# Fitting a minibinder to a TetR family regulator

An oily surface bordered by positive charge asks two things of a binder: it must cover the hydrocarbon and also accommodate the charged rim. That was the problem posed by this helical site on a TetR family transcriptional regulator from a Rhodospirillaceae bacterium, where leucines, valines and alanines lay among arginines and lysines. All structures and binding outcomes here were computed rather than measured.

Target sequence: MAGKKKTNVDVIGAAMKLAGVQGWRDTTMADIAETAGLSLVELRNMYGSKTAILAGLIRQTDDIVLAGSGADMADEPVRDRLFDVIMRRLDALAPYRDGIAAVARDLTRDPGALACLAAGPGRRSLQWMLEAARIQPWGLAAPLQIKGLGLVYASVLRVWLTDEGEDLSKTMAALDKALGRVESILSTLRRGPRRFRRDDNDTAETTTE

Starting 64-residue minibinder: MFSDEDLAKFSEFELKLMIAVIDPDVDTDGMSKSELIEVIRREMRKNPEYQRPTSPLFFVLLFR

This is the structural model for those sequences.
Amino acid sequence: MAGKKKTNVDVIGAAMKLAGVQGWRDTTMADIAETAGLSLVELRNMYGSKTAILAGLIRQTDDIVLAGSGADMADEPVRDRLFDVIMRRLDALAPYRDGIAAVARDLTRDPGALACLAAGPGRRSLQWMLEAARIQPWGLAAPLQIKGLGLVYASVLRVWLTDEGEDLSKTMAALDKALGRVESILSTLRRGPRRFRRDDNDTAETTTE
Amino acid sequence: MFSDEDLAKFSEFELKLMIAVIDPDVDTDGMSKSELIEVIRREMRKNPEYQRPTSPLFFVLLFR
Repeated sequence: MAGKKKTNVDVIGAAMKLAGVQGWRDTTMADIAETAGLSLVELRNMYGSKTAILAGLIRQTDDIVLAGSGADMADEPVRDRLFDVIMRRLDALAPYRDGIAAVARDLTRDPGALACLAAGPGRRSLQWMLEAARIQPWGLAAPLQIKGLGLVYASVLRVWLTDEGEDLSKTMAALDKALGRVESILSTLRRGPRRFRRDDNDTAETTTE
Repeated sequence: MFSDEDLAKFSEFELKLMIAVIDPDVDTDGMSKSELIEVIRREMRKNPEYQRPTSPLFFVLLFR
């Protein structure tokens, strides 16, 4: 039986703890390795950069959200499904809240890193959130679904980071309102542009979504 | 961070999505693009936080 080494290593936890204490810009890969009980070589074999560690947090969180989504979710209204998916995601992030706040603050000064995270891991995570909610892409409108969900999630995340209520009442209110408005706008896109005030043709154009 | 020229590059649907998040009480149905941009500018004046890179509006700029 080969020896088990470093099987309980928590690199993401170490990184988020350090971010909360000393800030993300000042957190080095060496600091993370030391805190996690790893050599730099061992850490590098798991994550090639600080940005890769953040992508790992996103991926870890996606796994938790997906595991909580059952097939019976499709029986609920889309707005309720998205509410549940987003709240489950925030619950999974709760242990890292201080670290995430520090990362968000420091990424304001690193737009290149922010763009890389958003365009790759962030976009993929938004796609998986739609899958977790059992929402089918709208073909050519799929990019707007991603942008709408990204706007909702980003705005609610900002509220969540400062919501001091144990019940997250500010977060839930913000989420519910944002979901209602974004869903209304996106449903207008599915019906097509209106050429006249209310008529039967607009009703007939709404067929499958 | 947000210039008028930056906002003009978004489509009407993208501008409506942005407003849905920053001022969800506004009914954007029927608004022209210039009216949508003015709503966003009004909210940015009231809440300077929306001009920071961590704002929801900055997130949409990353996908432009």

Each design was made from the best one so far, the incumbent, and compared with it.

## V21S and S55N

The V21S/S55N variant was predicted to bind worse, and it could not be placed reliably on the target. In the incumbent, binder Val21 lay against target Leu151 and Val152, while Ser55 had no steady partner. A small polar serine would plausibly cover that oily patch poorly.

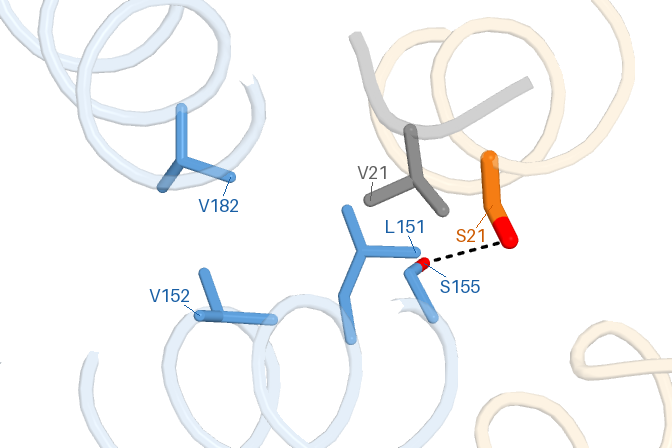
V21S near target Leu151 and Val152, with the old side chain gray, the new one orange and target residues blue. Dashes in these pictures mark polar contacts in a single prediction; the text counts only contacts that most of the models share.

## E14N and L62E

Swapped into the incumbent, E14N and L62E impaired predicted binding and left the pose uncertain. Binder Glu14 had formed a salt bridge with target Lys147, which neutral asparagine cannot do. Binder Leu62 had covered target Leu114, Ala115 and Ala118, an unwelcoming place for a carboxylate. Either mutation could have been responsible.

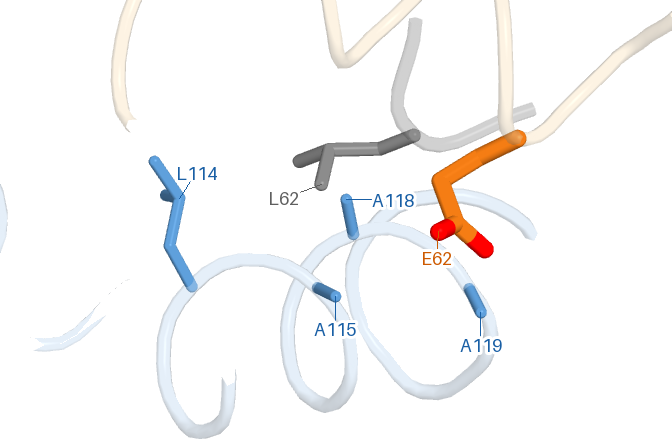
L62E near target Leu114, Ala115 and Ala118.

## F13I and A20Y

The F13I/A20Y variant seemed, in the model, to bind less strongly than the incumbent, with no dependable pose. On the binder's second helix, Phe13 had touched target Leu189, and Ala20 sat against target Arg181. Isoleucine kept the first position hydrophobic, but tyrosine may have crowded the second.

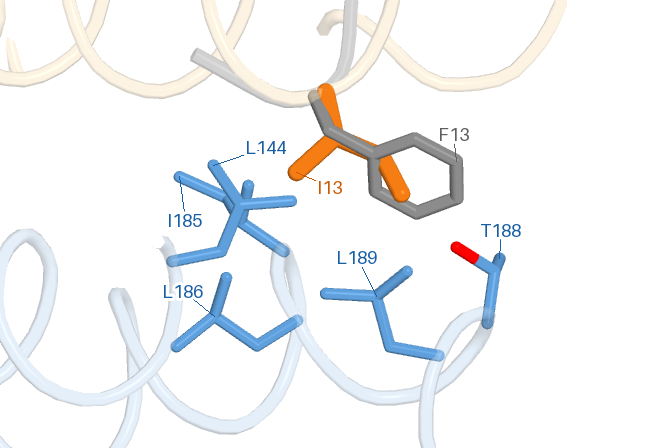
F13I near target Ile185 and Leu189.

## P24S, D25T, S55D and L62I

One would expect the P24S/D25T/S55D/L62I variant to bind more weakly than the incumbent. Its placement was unresolved. In the binder's loop, Pro24 had rested against target Lys177 and Asp25 had formed a salt bridge with it. Threonine removed that charge, while isoleucine reshaped the side chain facing target Leu114.

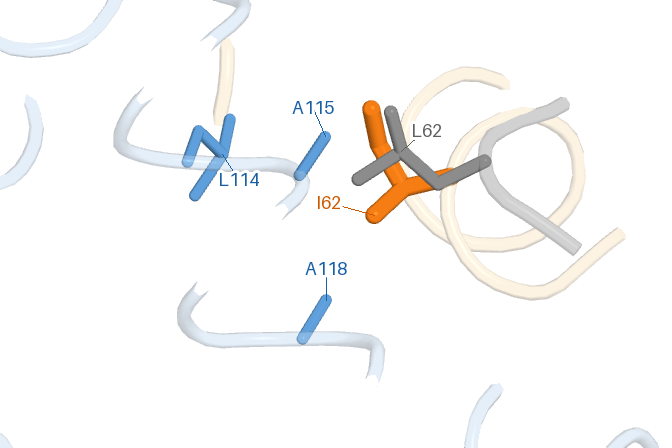
L62I near target Leu114, Ala115 and Ala118.

## E14G, V21I, D25S and F59W

The predicted effect of E14G, V21I, D25S and F59W was a reduction in binding, with no trustworthy pose. The binder gave up the acids paired with target Lys147 and Lys177. It also enlarged Val21 and Phe59, the latter having nestled against target Ala118, Leu126 and Gly150. Lost charge or added bulk might explain the result.

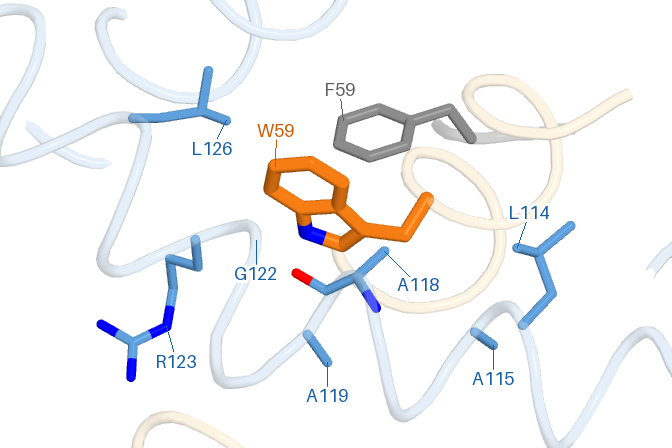
F59W near target Ala118 and Leu126.

## V21P and P53M

The V21P/P53M variant was predicted to bind worse and found no clear position. Proline lacks a backbone NH, so it may have disturbed the helix that held binder Val21 against target Leu151 and Val152. The other mutation replaced a proline touching target Thr108.

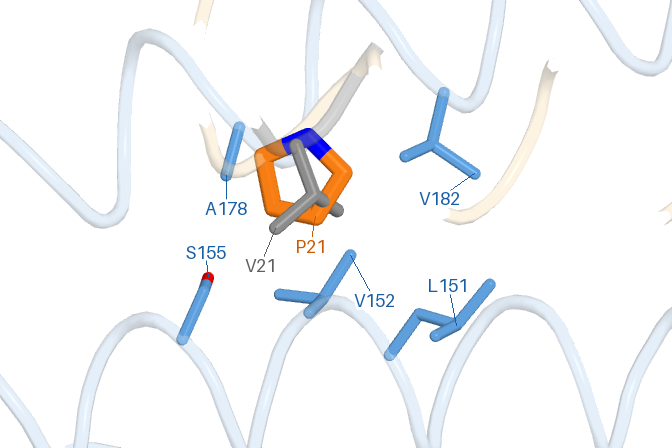
V21P near target Leu151 and Val152.

## L17S and P24D

Introduced into the incumbent, L17S and P24D weakened modelled binding, and the pose became unreliable. Binder Leu17 had reached target Gly148, Val182, Ile185 and Leu186. Serine probably left that hollow underfilled, though the loop mutation beside target Lys177 may also have mattered.

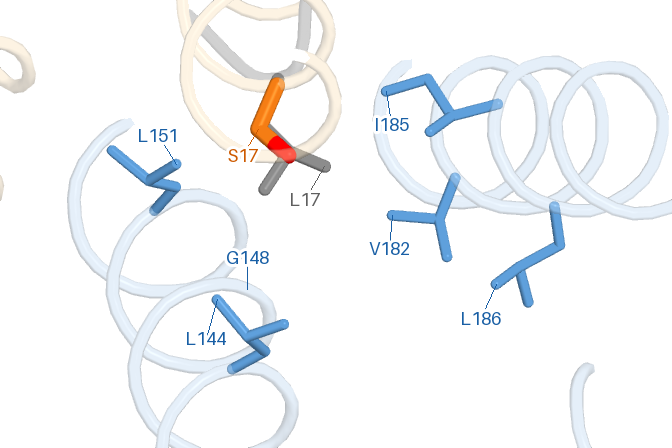
L17S near target Val182, Ile185 and Leu186.

## L17H, D25W, D27G and T54E

The L17H/D25W/D27G/T54E variant appeared to bind less strongly in the prediction, without a credible pose. Histidine brought polar nitrogens to binder Leu17's oily seat, and tryptophan removed the acid paired with target Lys177. Binder Asp27 had only grazed target Arg181, while Thr54 had touched target Ala104 and Thr108. No single cause could be isolated.

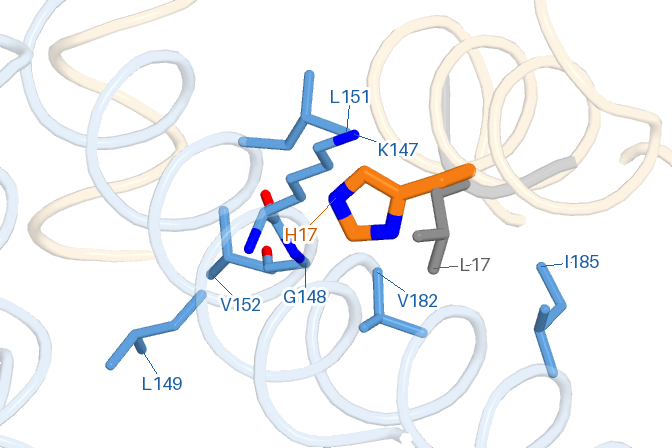
L17H laid onto the earlier design's pose, near target Leu151, Val182 and Ile185.

## R52E and F63M

One would expect the R52E/F63M variant to bind more tightly, and it became the incumbent. Binder Arg52 had no steady partner, whereas Glu52 brushed target Thr108 and perhaps better suited the positive rim. Binder Met63 kept phenylalanine's contacts with target Arg123 and Lys147, but not Ala118. The gain came although binder Glu49 lost its salt bridge to target Arg158.

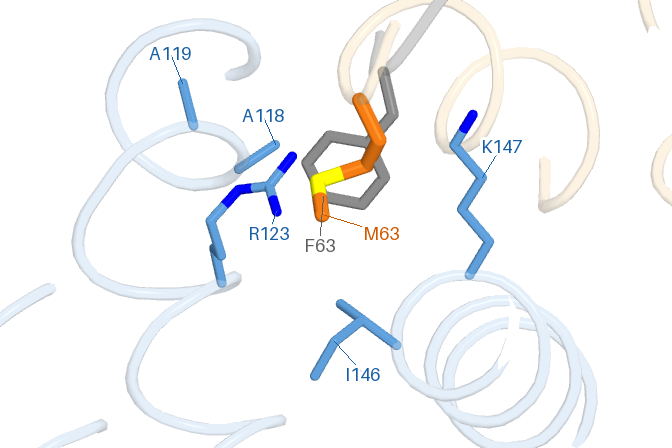
F63M near target Ala118, Arg123 and Lys147.

## P53K and P56I

The computed effect of P53K and P56I was improved binding, and both were carried forward. Binder Pro53 had touched target Thr108, but lysine found no stable partner. Binder Pro56 had met target Ala154, Ser155 and Arg158, while isoleucine only skimmed Leu114 and Ala154.

These contacts hardly explain the gain. Removing the prolines may have let the binder's fourth helix resettle: its Leu57 now reached target Leu151, and its Phe59 traded target Leu126 and Gly150 for Pro111.

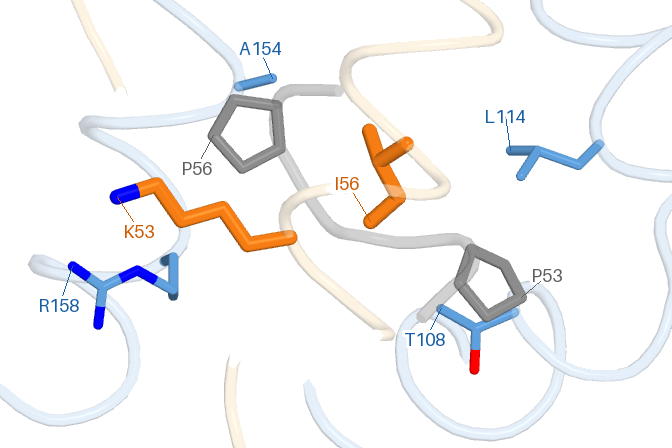
P56I and P53K near target Thr108, Leu114, Ala154 and Arg158, with the old binder laid onto the new pose.

## K16M and F59H

The K16M/F59H variant was predicted to bind better and took over as incumbent. Binder Lys16 had scarcely reached target Ile185, while Met16 settled against it, plausibly a better match for a nonpolar neighbor. Binder His59 kept phenylalanine's contacts with target Leu114 and Ala115 but lost Pro111.

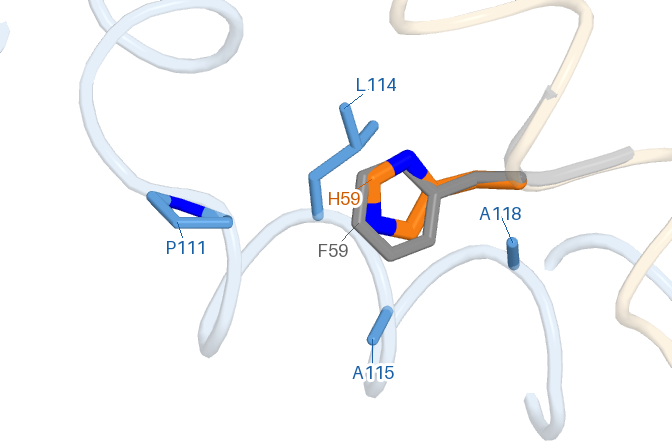
F59H near target Pro111, Leu114 and Ala115.

## K53P and M63F

Swapped into the incumbent, K53P and M63F impaired predicted binding. Binder position 53 still touched target Arg158, and Phe63 added target Ala119 and Ile146 to methionine's contacts. However, binder Ile56 left target Thr108 and binder Leu57 left target Ala154. The restored proline may have shifted the helix, and the broader contact at 63 brought no net benefit.

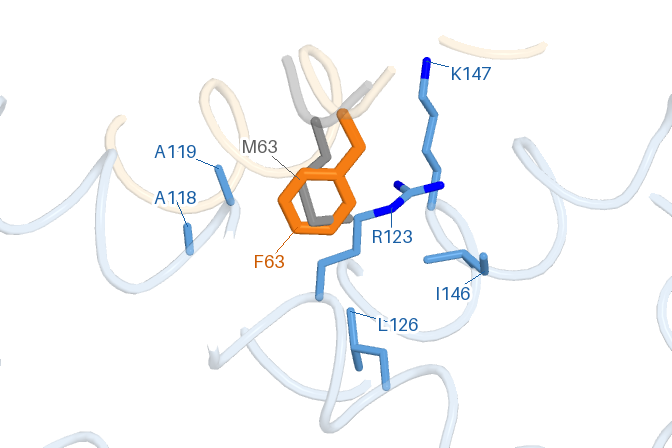
M63F near target Ala119, Arg123, Ile146 and Lys147.

## E52R, K53Y, L57V and L61I

The E52R/K53Y/L57V/L61I variant seemed to bind less strongly in the model. Binder Glu52 had by now formed a salt bridge with target Arg109, and arginine put like charges together instead. The shorter Val57 lost target Leu151 and Ser155, and Ile61 lacked leucine's backbone hydrogen bond to target Lys147. These losses probably outweighed binder Tyr53's new hydrogen bond to the backbone of target Ala154.

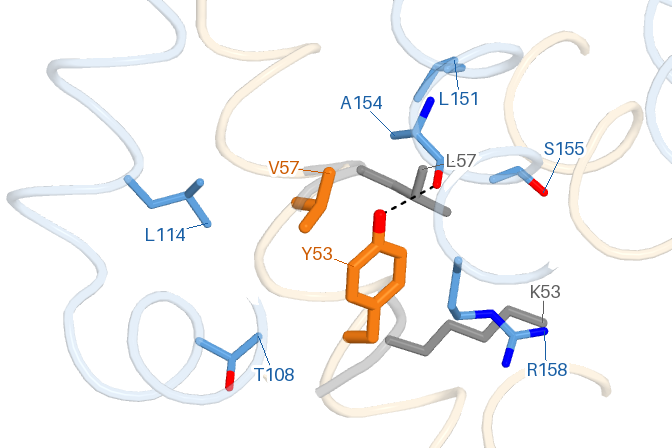
K53Y and L57V near target Leu151, Ala154, Ser155 and Arg158.

## M16W, P24Q, K53E and R64Y

One would expect the M16W/P24Q/K53E/R64Y variant to bind far more weakly, and no convincing pose emerged. Binder Met16 had touched target Ile185, while Pro24 and Arg64 had made backbone hydrogen bonds with target Arg181 and Arg123, respectively. The bulky aromatics may have fitted badly. An acid at 53 looked reasonable beside target Arg158, so the old contacts leave the size of the drop unexplained.

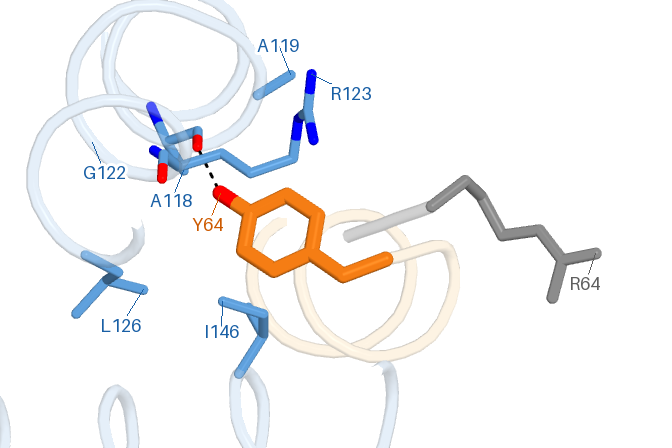
R64Y near target Ala119, Arg123 and Leu126.

## V39T and K53L

The predicted effect of V39T and K53L was an improvement, making this the incumbent. Binder position 39 had no steady target contact before or after, so K53L was the likelier contributor. Lysine had held a positive charge near target Arg158. Leucine lay against Arg158 and Ser155 without that repulsion, and binder Glu49 regained its salt bridge to Arg158.

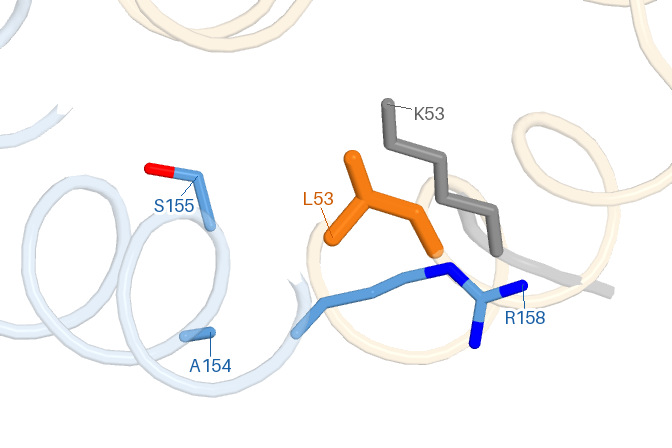
K53L near target Ala154, Ser155 and Arg158.

## F13I, P24F, S55I and V60I

The F13I/P24F/S55I/V60I variant was predicted to bind better, and all four mutations were kept. Binder Ile13 retained target Leu189 and exchanged Ile185 for Leu144, so F13I, earlier paired with A20Y, was tolerable here. Binder Ile55 rested on target Thr108, which serine had only brushed, and Ile60 kept valine's contacts with target Lys147, Gly150 and Leu151.

Binder Phe24 lost proline's contacts, but the loop apparently rearranged. Its Asp25 let go of target Lys177, while its Asp23 formed salt bridges with Lys177 and Arg181. The credit could not be divided among the mutations.

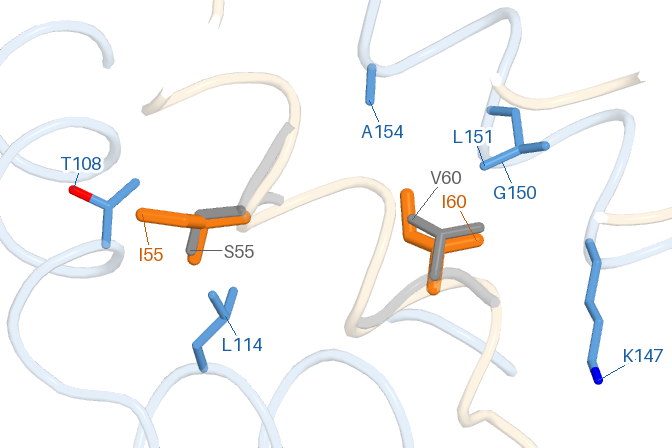
V60I and S55I near target Thr108, Lys147, Gly150 and Leu151.

## M44V and K46E

Placed in the incumbent, M44V and K46E left predicted binding about the same and were not kept. Both lay on the binder's third helix, with no steady target contact before or after. Elsewhere, binder Ile13 lost target Leu189 and binder Met31 lost a backbone hydrogen bond to target Arg195, at no evident cost.

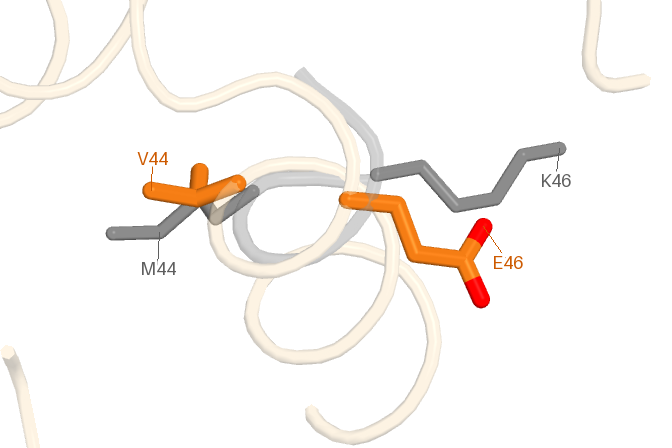
M44V and K46E, with no target residue close enough to be drawn.

## What this target wants

The best design was the F13I/P24F/S55I/V60I variant, which also carried K16M, V39T, R52E, P53L, P56I, F59H and F63M. It had a confidently modelled interface and was predicted to bind far better than the start.

Final sequence: MFSDEDLAKFSEIELMLMIAVIDFDVDTDGMSKSELIETIRREMRKNPEYQELTIILFHILLMR

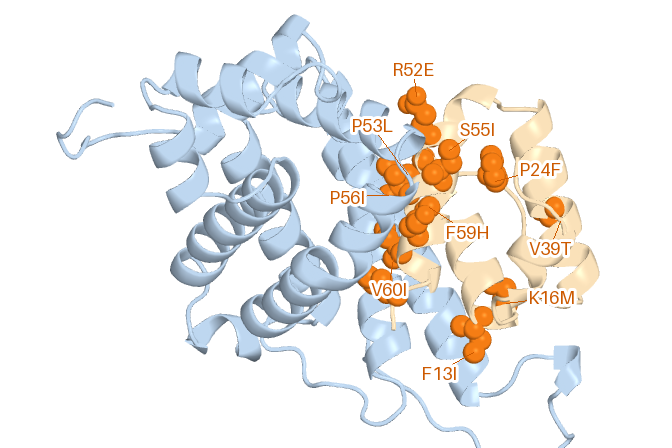
The final complex, with the target pale blue, the binder pale orange and side chains that differ from the start as orange spheres.

The predictions favored nonpolar side chains on two binder helices. On one, Ile13, Met16, Leu17 and Val21 covered the patch around target Leu144, Leu151, Ile185 and Leu189. On the other, Leu53 lay by target Arg158, Ile55 and Ile56 met target Thr108, and Leu57, Ile60 and Leu61 gathered around target Leu151. Binder His59 sat against target Leu114 and Ala115, and flexible Met63 reached target Arg123 and Leu126.

Around the rim, the predictions favored acids: binder Glu12, Glu14, Asp23 and Glu52 paired with target Arg195, Lys147, Lys177/Arg181 and Arg109, respectively.

They argued against polar residues at binder positions 17 and 21, prolines at 21, 53 and 56, tryptophan at 16 and 59, and positive charge facing target Arg109 or Arg158. Because mutations always came in groups, each of these preferences remains an inference.